How does a small protein grip a surface made mostly of β-strands, where greasy methionines and aromatic rings lie beside charged side chains? That is the problem posed by this site on a general stress protein from Polyangiaceae, which has an FMN-binding split barrel domain.

Target sequence, possibly a single domain: MSELHALLREFDTAMLVTMTPEGLMRGRPMEIQEPAELMDCDLWFVTEDEAAKTGEIAREHQVAVCCYRPRDRAYISISARATIERNEEKIRSLWKPSWKAWLPAGPTHPHAALLKLYVERAEYWEPEGGRLRVLYEKAKALVQRRSAEDKLNPPKHI

Starting 66-residue minibinder: MKDYEVIKKDGELYLKDKDGEEKKIKSVLVFEYPKEGIVVFVILDDFTAVIFDFEEAVKLFKKAAQ

This is the structural model for those sequences.
Amino acid sequence: MSELHALLREFDTAMLVTMTPEGLMRGRPMEIQEPAELMDCDLWFVTEDEAAKTGEIAREHQVAVCCYRPRDRAYISISARATIERNEEKIRSLWKPSWKAWLPAGPTHPHAALLKLYVERAEYWEPEGGRLRVLYEKAKALVQRRSAEDKLNPPKHI
Amino acid sequence: MKDYEVIKKDGELYLKDKDGEEKKIKSVLVFEYPKEGIVVFVILDDFTAVIFDFEEAVKLFKKAAQ
């Protein structure tokens, strides 16, 4: 996880990719927030909770986060589960002026929310050598390990 | 560059890598980056992505269109 966080600092824009209930995929640019400022998730964003307007998203969902670096065409691909947390106090306490891009009304913007991600797999395509490297894979390795070890050692907490 | 092939099976599209592993394509998203131009995100069924510049994407999907 620390390697992923360090590498993400080398990328400017993240594209958050989500799927509607109808199966349509949508992407939008978002700013990944500092991991050290919120320790109960792997990645997080500040956003307006659009589901509160439409009732579409109220539960944990699978998402992709894609970071592309145009100068050398490197990219990071992240698959994760996402949860939305309404937390006015946390948003006020962590508030940054740059967040006005997503929350124009400031710290009390209606439907302001934390989008928390729990990474399942992260991959990096390296510009030199053109090589795909797996940075992290949690759920698949955990399931396989549990099948072999379930009598002796339960998996560690996330 | 990236060594992938698009394969059509039973009306669905799959992305085949250089090792022969095939993953179903869930969606193809196209974005325009300032100064870079068109960038194509191929989102796979496990929500991982392979990202192509425009030239790569044209070559990749041209072969699949036959």
């Amino acid at each position: 996880m620390s390697e992923l966080h360090a590498l993400l600092r080398e990328f400017d824009t993240a594209m958050l990719v989500t799927m509607t209930p109808e199966g349509l995929m949508r992407g939008r640019p978002m700013e990944i927030q500092e991991p050290a400022e919120l320790m109960d998730c792997d990645l997080w964003f500040v956003t307006e909770d659009e589901a509160a307007k439409t009732g579409e998203i109220a539960r944990e969902h699978q998402v992709a986060v894609c970071c592309y670096r145009p100068r050398d065409r490197a990219y990071i691909s992240i698959s994760a589960r996402a949860t939305i947390e309404r937390n006015e106090e946390k948003i006020r306490s962590l508030w940054k002026p740059s967040w006005k891009a997503w929350l124009p009304a400031g710290p009390t913007h209606p439907h302001a929310a934390l989008l928390k991600l729990y990474v399942e797999r992260a991959e990096y395509w390296e510009p030199e050598g053109g090589r795909l490297r797996v940075l992290y894979e949690k759920a698949k390795a955990l399931v396989q390990r549990r099948s072999a070890e379930d009598k002796l050692n339960p998996p560690k907490h996330i | 560059m990236k060594d992938y092939e698009v394969i059509k099976k039973d009306g669905e599209l799959y992305l085949k890598d250089k090792d022969g592993e095939e993953k179903k394509i869930k969606s193809v998203l196209v974005f325009e980056y300032p100064k870079e131009g068109i960038v194509v995100f191929v989102i796979l069924d496990d929500f991982t992505a392979v990202i192509f510049d425009f030239e790569e994407a044209v070559k990749l999907f041209k072969k699949a269109a036959q």

All structures and binding changes here are computed predictions, not observations. Substitutions are always in the binder, and each variant is compared with the parent sequence, the best design so far.

## Variant 1

Q: Predict the consequence of S27N, F47G and I51S for target engagement.

A: Probably much weaker engagement, with no reliable pose. The parent's Phe47 rests against target Met19, Met25, Gln62, Val63 and Ala64, its Ile51 against target Tyr68 and Tyr75, and its Ser27 against target Met25. Glycine and serine remove much nonpolar surface, a plausible cause, though no substitution is isolated.

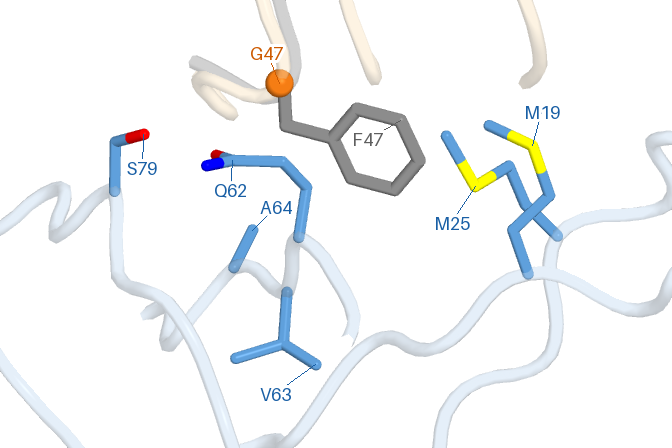
F47G near target Met19, Met25 and Val63, with the old side chain gray, the new one orange and target residues blue. Throughout, dashed lines are the polar contacts of just the one model drawn; the discussion ignores those that don't recur across predictions.

## Variant 2

Q: What's the predicted effect of E36L with F47G on binding?

A: Strongly negative, and no convincing complex forms in the model. Leucine cannot make the hydrogen bond from binder Glu36 to target Tyr68, and the ring at position 47 is missing again.

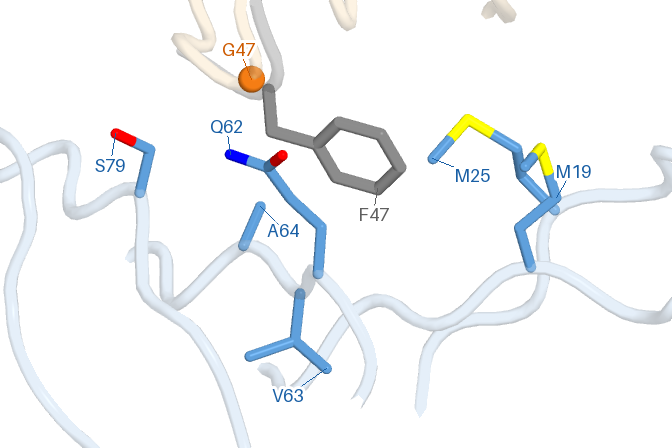
F47G overlaid on the parent's pose, near target Met19, Met25 and Ala64.

## Variant 3

Q: Is the V39M, V50M variant predicted to bind more weakly than the parent, or more strongly?

A: More weakly, most likely. Binder Met39 meets target Tyr68 just as valine does. Met50 reaches target Trp125, whereas Val50 only grazes target Tyr75. Other contacts appear, but binder Lys2 leaves both Tyr75 and Trp125, so the longer side chains may disturb existing packing.

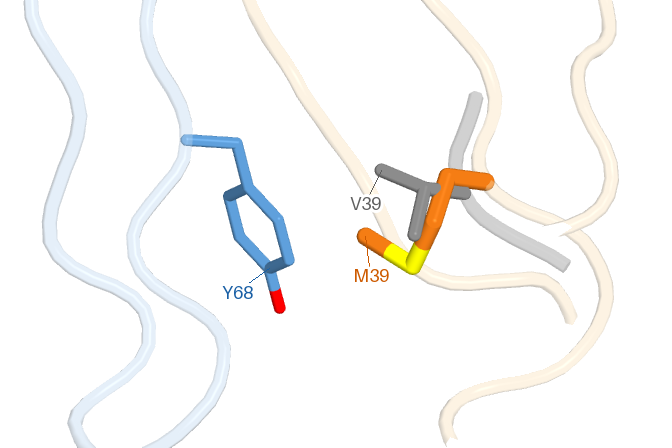
V39M beside target Tyr68.

## Variant 4

Q: Where does the E36L, F47G, A49L variant land relative to the parent?

A: Far below it in the prediction, without a settled pose. Binder Ala49 makes a backbone hydrogen bond to target Ser77, and leucine might crowd this close approach. Its cost is unknown, since the other substitutions already lose the pose in variant 2.

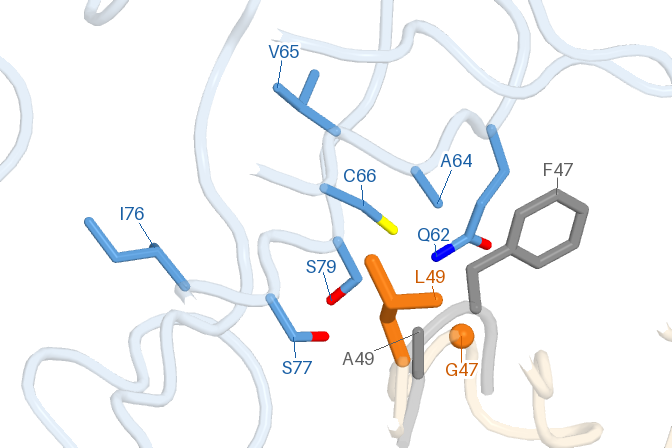
F47G and A49L overlaid on the parent's pose, near target Ala64, Cys66 and Ser77.

## Variant 5

Q: How are S27N, F47G and V50I expected to affect engagement?

A: Probably much weaker engagement, again with no dependable pose. V50I is a mild change at a position that scarcely meets the target. Suspicion falls on F47G, common to every large loss so far but never tested alone.

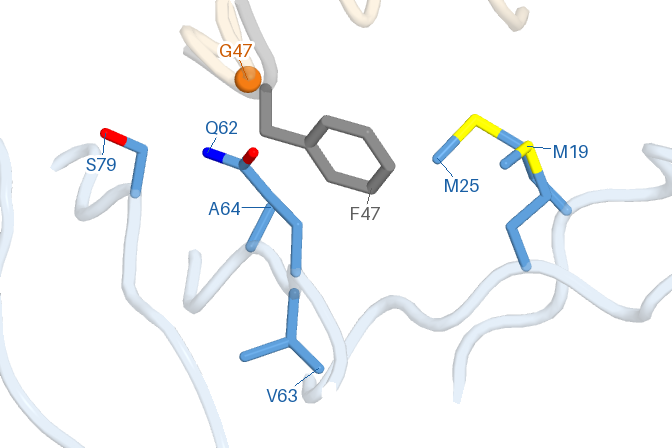
F47G overlaid on the parent's pose, near target Gln62, Val63 and Ala64.

## Variant 6

Q: What's the predicted effect of E36Y with I51V?

A: Negative. Binder Tyr36 keeps contact with target Pro70 but lacks glutamate's hydrogen bond to target Tyr68. Binder Val51 still touches target Tyr68 and Tyr75, with a smaller side chain, and binder Leu29 slips off target Met25. Looser packing or the missing bond could be responsible.

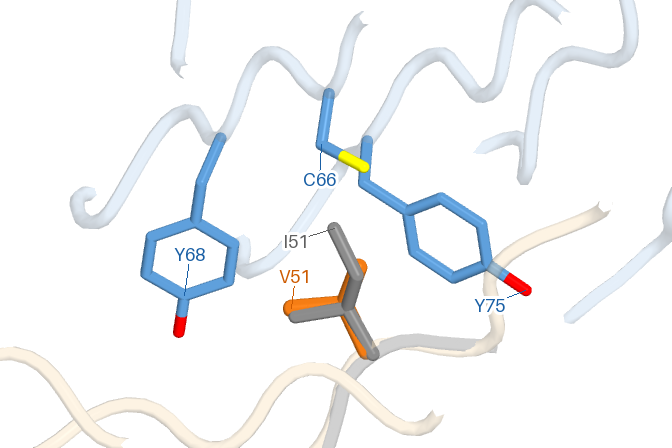
I51V beside target Cys66, Tyr68 and Tyr75.

## Variant 7

Q: Would the L29Q, V50M variant be expected to bind more weakly or more strongly?

A: Much more weakly, most likely, as the model cannot place it reliably. Binder Leu29 lies against target Val17 and Met25, nonpolar neighbors ill suited to glutamine's amide. Variant 3 keeps a pose with V50M, which makes L29Q the likelier cause.

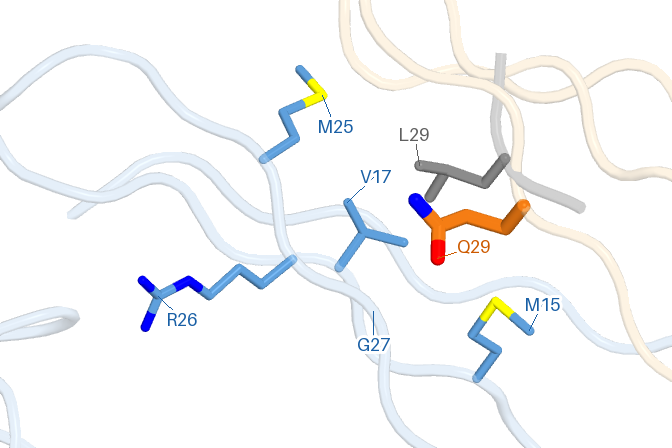
L29Q near target Met15, Val17 and Met25.

## Variant 8

Q: Where does the E36D, F47W variant land?

A: Above the parent in predicted binding, so both substitutions carry forward. Binder Trp47 retains phenylalanine's partners and extends to target Val17 and Thr18. Binder Asp36 stays against target Pro70 but gives up the hydrogen bond to Tyr68, which is evidently dispensable here. The broader ring probably covers the patch better, although the pair is only tested together.

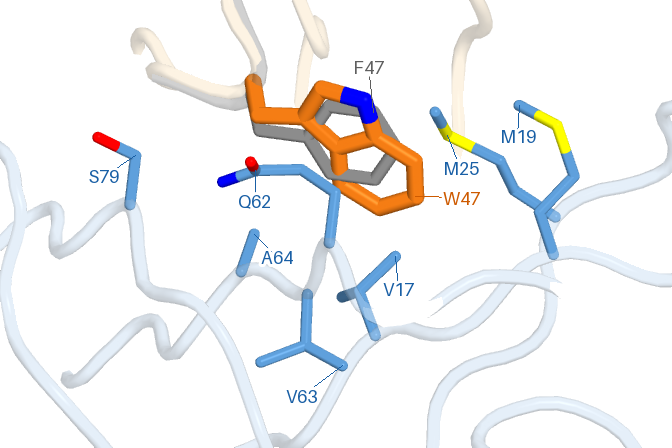
F47W among target Val17, Met19, Met25 and Val63.

## Variant 9

Q: Predict the consequence of Y33F, W47G and I51P.

A: Probably far weaker engagement, with no credible pose. Glycine strips the binder's tryptophan from its patch, while proline at position 51 removes a backbone NH and suits a strand poorly. Binder Tyr33, against target Tyr68 and Pro70, loses only its hydroxyl.

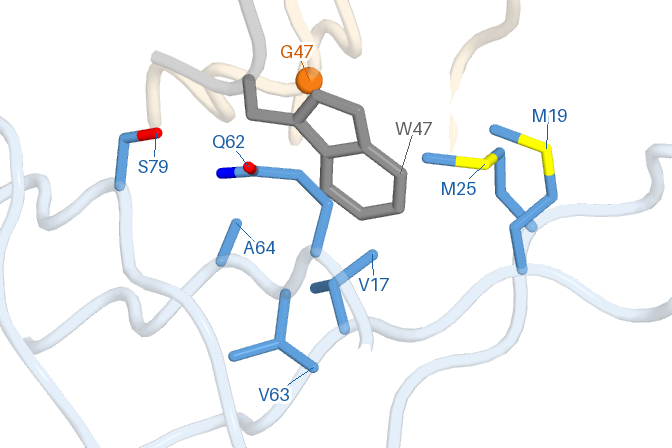
W47G near target Val17, Met19 and Met25.

## Variant 10

Q: What's the computed effect of F41Y with A49F on binding?

A: Sharply negative in the model, which leaves the complex unresolved. Binder Phe41 contacts target Met15 and Cys66, where tyrosine adds a polar group. Phenylalanine at binder position 49 adds bulk where the backbone bonds to target Ser77. Either could spoil the fit.

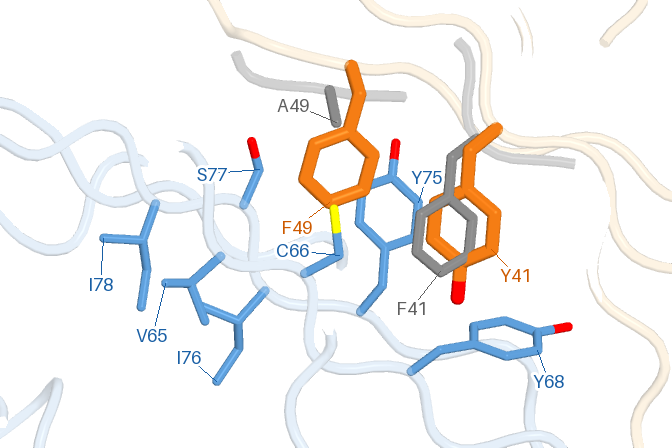
A49F and F41Y near target Cys66, Tyr68 and Ser77.

## Variant 11

Q: Is the W47S, T48R, V50F variant predicted to be the weaker binder or the stronger?

A: Much the weaker, most likely, and its pose is uncertain. Serine cannot cover the surface that binder Trp47 does. Binder Thr48 brushes target Arg121 and Glu123, so arginine could meet repulsion or attraction, and Phe50 adds bulk next door. Their effects cannot be separated.

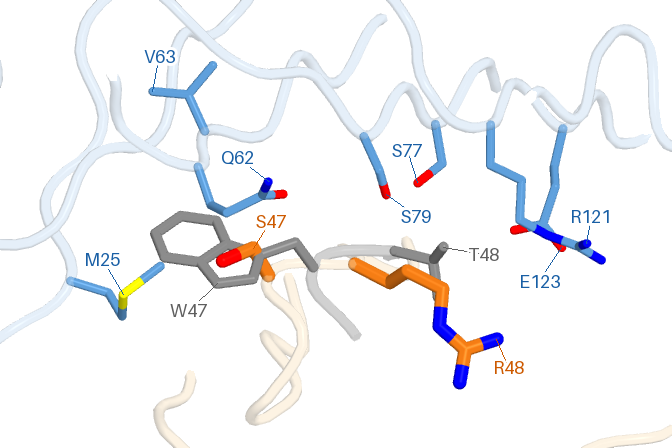
W47S and T48R near target Met25, Val63, Arg121 and Glu123.

## Variant 12

Q: Where does the D17N, D19N, V50A variant land?

A: Above the parent, by prediction, and all three substitutions are kept. Binder positions 17 and 19 make no lasting target contact before or after, and Ala50, like valine, only skims target Tyr75. The gains lie elsewhere: binder Lys2 hydrogen-bonds to the target Arg73 backbone, binder Tyr4 to target Tyr75, and binder Lys23 forms a salt bridge with target Glu123. Less negative charge or less bulk may let the binder settle differently.

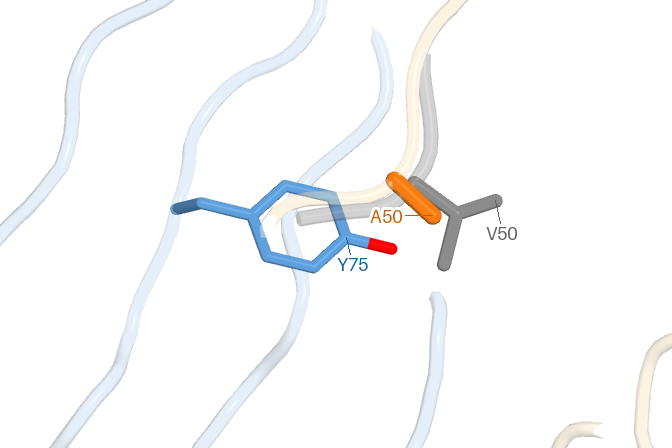
V50A beside target Tyr75.

## Variant 13

Q: Predict the consequence of A49P with I51E.

A: Probably a large loss of engagement, with no trustworthy pose. Proline lacks an NH and may disrupt the backbone bond from binder position 49 to target Ser77. Glutamate puts a charge where binder Ile51 nestles against target Cys66, Tyr68 and Tyr75. Either might suffice.

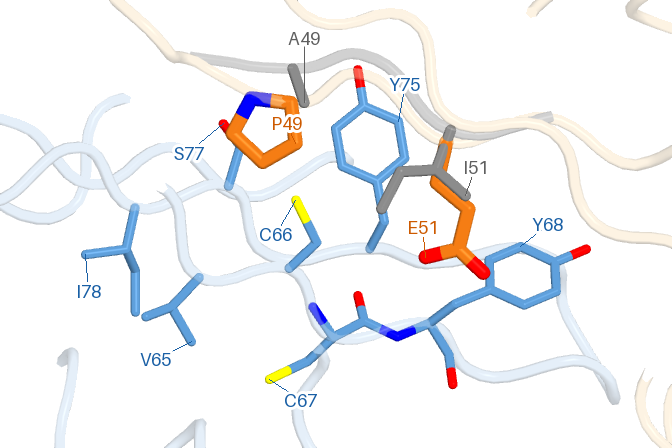
I51E and A49P overlaid on the parent's pose, near target Cys66, Tyr68, Tyr75 and Ser77.

## Variant 14

Q: What's the predicted effect of Y33A with D46Y?

A: Strongly negative, with no well-defined complex. Alanine removes the binder ring that leans on target Tyr68. Binder Asp46 hardly touches target Ser79, but a tyrosine might reshape its loop, immediately before Trp47.

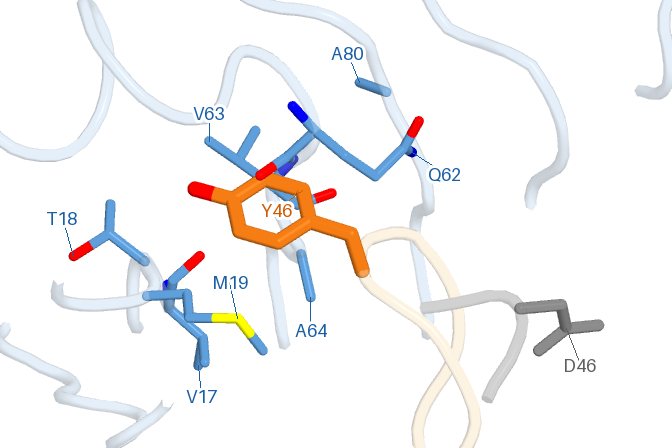
D46Y overlaid on the parent's pose, near target Thr18, Met19 and Gln62.

## Variant 15

Q: Is the Y4F, K18P variant predicted to bind more weakly or more strongly?

A: More strongly, most likely, and it becomes the parent sequence. Binder position 4 trades its hydrogen bond to target Tyr75 for packing against target Trp125 and Leu132. Binder Pro18 also meets Leu132, whereas lysine only skirts target Gly130 and Arg131. Binder Asn17 now touches Leu132, Asn19 bonds to its backbone, and binder Glu21 pairs with target Arg121. Together, the two nonpolar residues seem to recruit an additional hydrophobic patch.

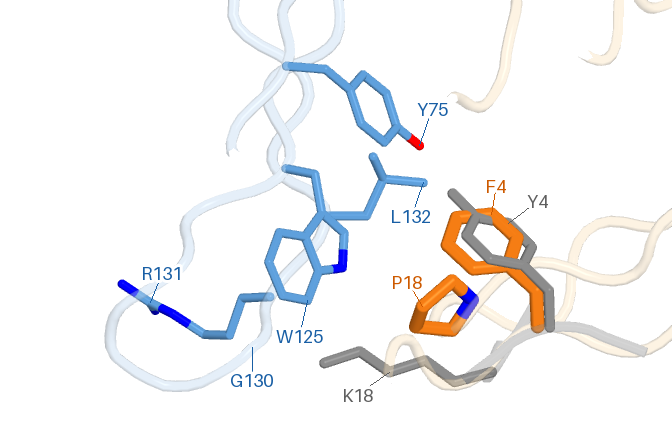
Y4F and K18P near target Tyr75, Trp125 and Leu132.

## Variant 16

Q: Where does the K2W, F41Y variant land?

A: About on par in the model, so the parent stays. Binder Trp2 loses lysine's contacts with target Arg73, Tyr75 and Trp125, while binder Asp3, Phe4 and Pro18 gain contacts with those aromatic residues, perhaps compensating. Binder Phe4 leaves target Leu132, and binder Tyr33 leaves target Tyr68. Tyr41 keeps target Met15 and Cys66, and its tolerance here points toward A49F as the trouble in variant 10.

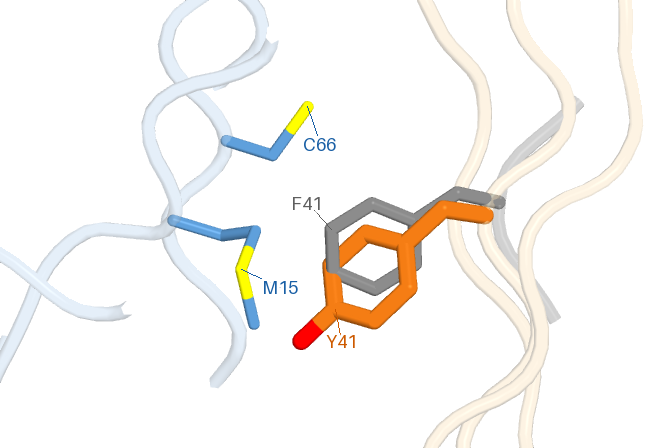
F41Y beside target Met15 and Cys66.

## What this target wants

The best design is variant 15, carrying Y4F, D17N, K18P, D19N, E36D, F47W and V50A. It has a confidently modelled interface and is predicted to bind far better than the start.

Its sequence: MKDFEVIKKDGELYLKNPNGEEKKIKSVLVFEYPKDGIVVFVILDDWTAAIFDFEEAVKLFKKAAQ

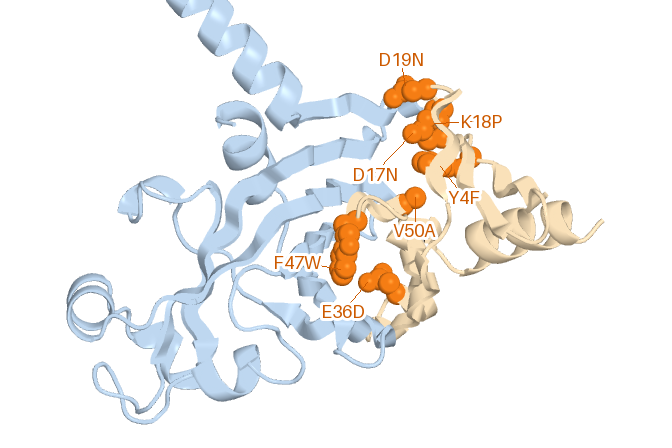
The final complex, with the target pale blue, the binder pale orange and side chains that differ from the start as orange spheres.

The predictions favor a large aromatic residue at binder position 47, covering target Met19, Met25 and Gln62 through Ala64. Tryptophan appears in the best design, and every variant with glycine or serine there fares far worse. Around it, they favor nonpolar packing: binder Leu29 on target Val17 and Met25, Phe31 and a ring at 41 on target Met15, and Tyr33, Val39 and Ile51 on target Tyr68.

Binder position 49 seems best left as alanine, with its backbone bonded to target Ser77, and position 50 best kept small. Binder Phe4 and Pro18 extend the interface to target Trp125 and Leu132. At the rim, binder Glu21, Lys23 and Asp53 form salt bridges with target Arg121, Glu123 and Arg73, respectively.

The predictions argue against shrinking positions 33, 47 or 51, putting polar groups at 29 or 51, adding bulk at 49, and placing proline at 49 or 51. Each of these lessons is an inference from substitutions made in combination.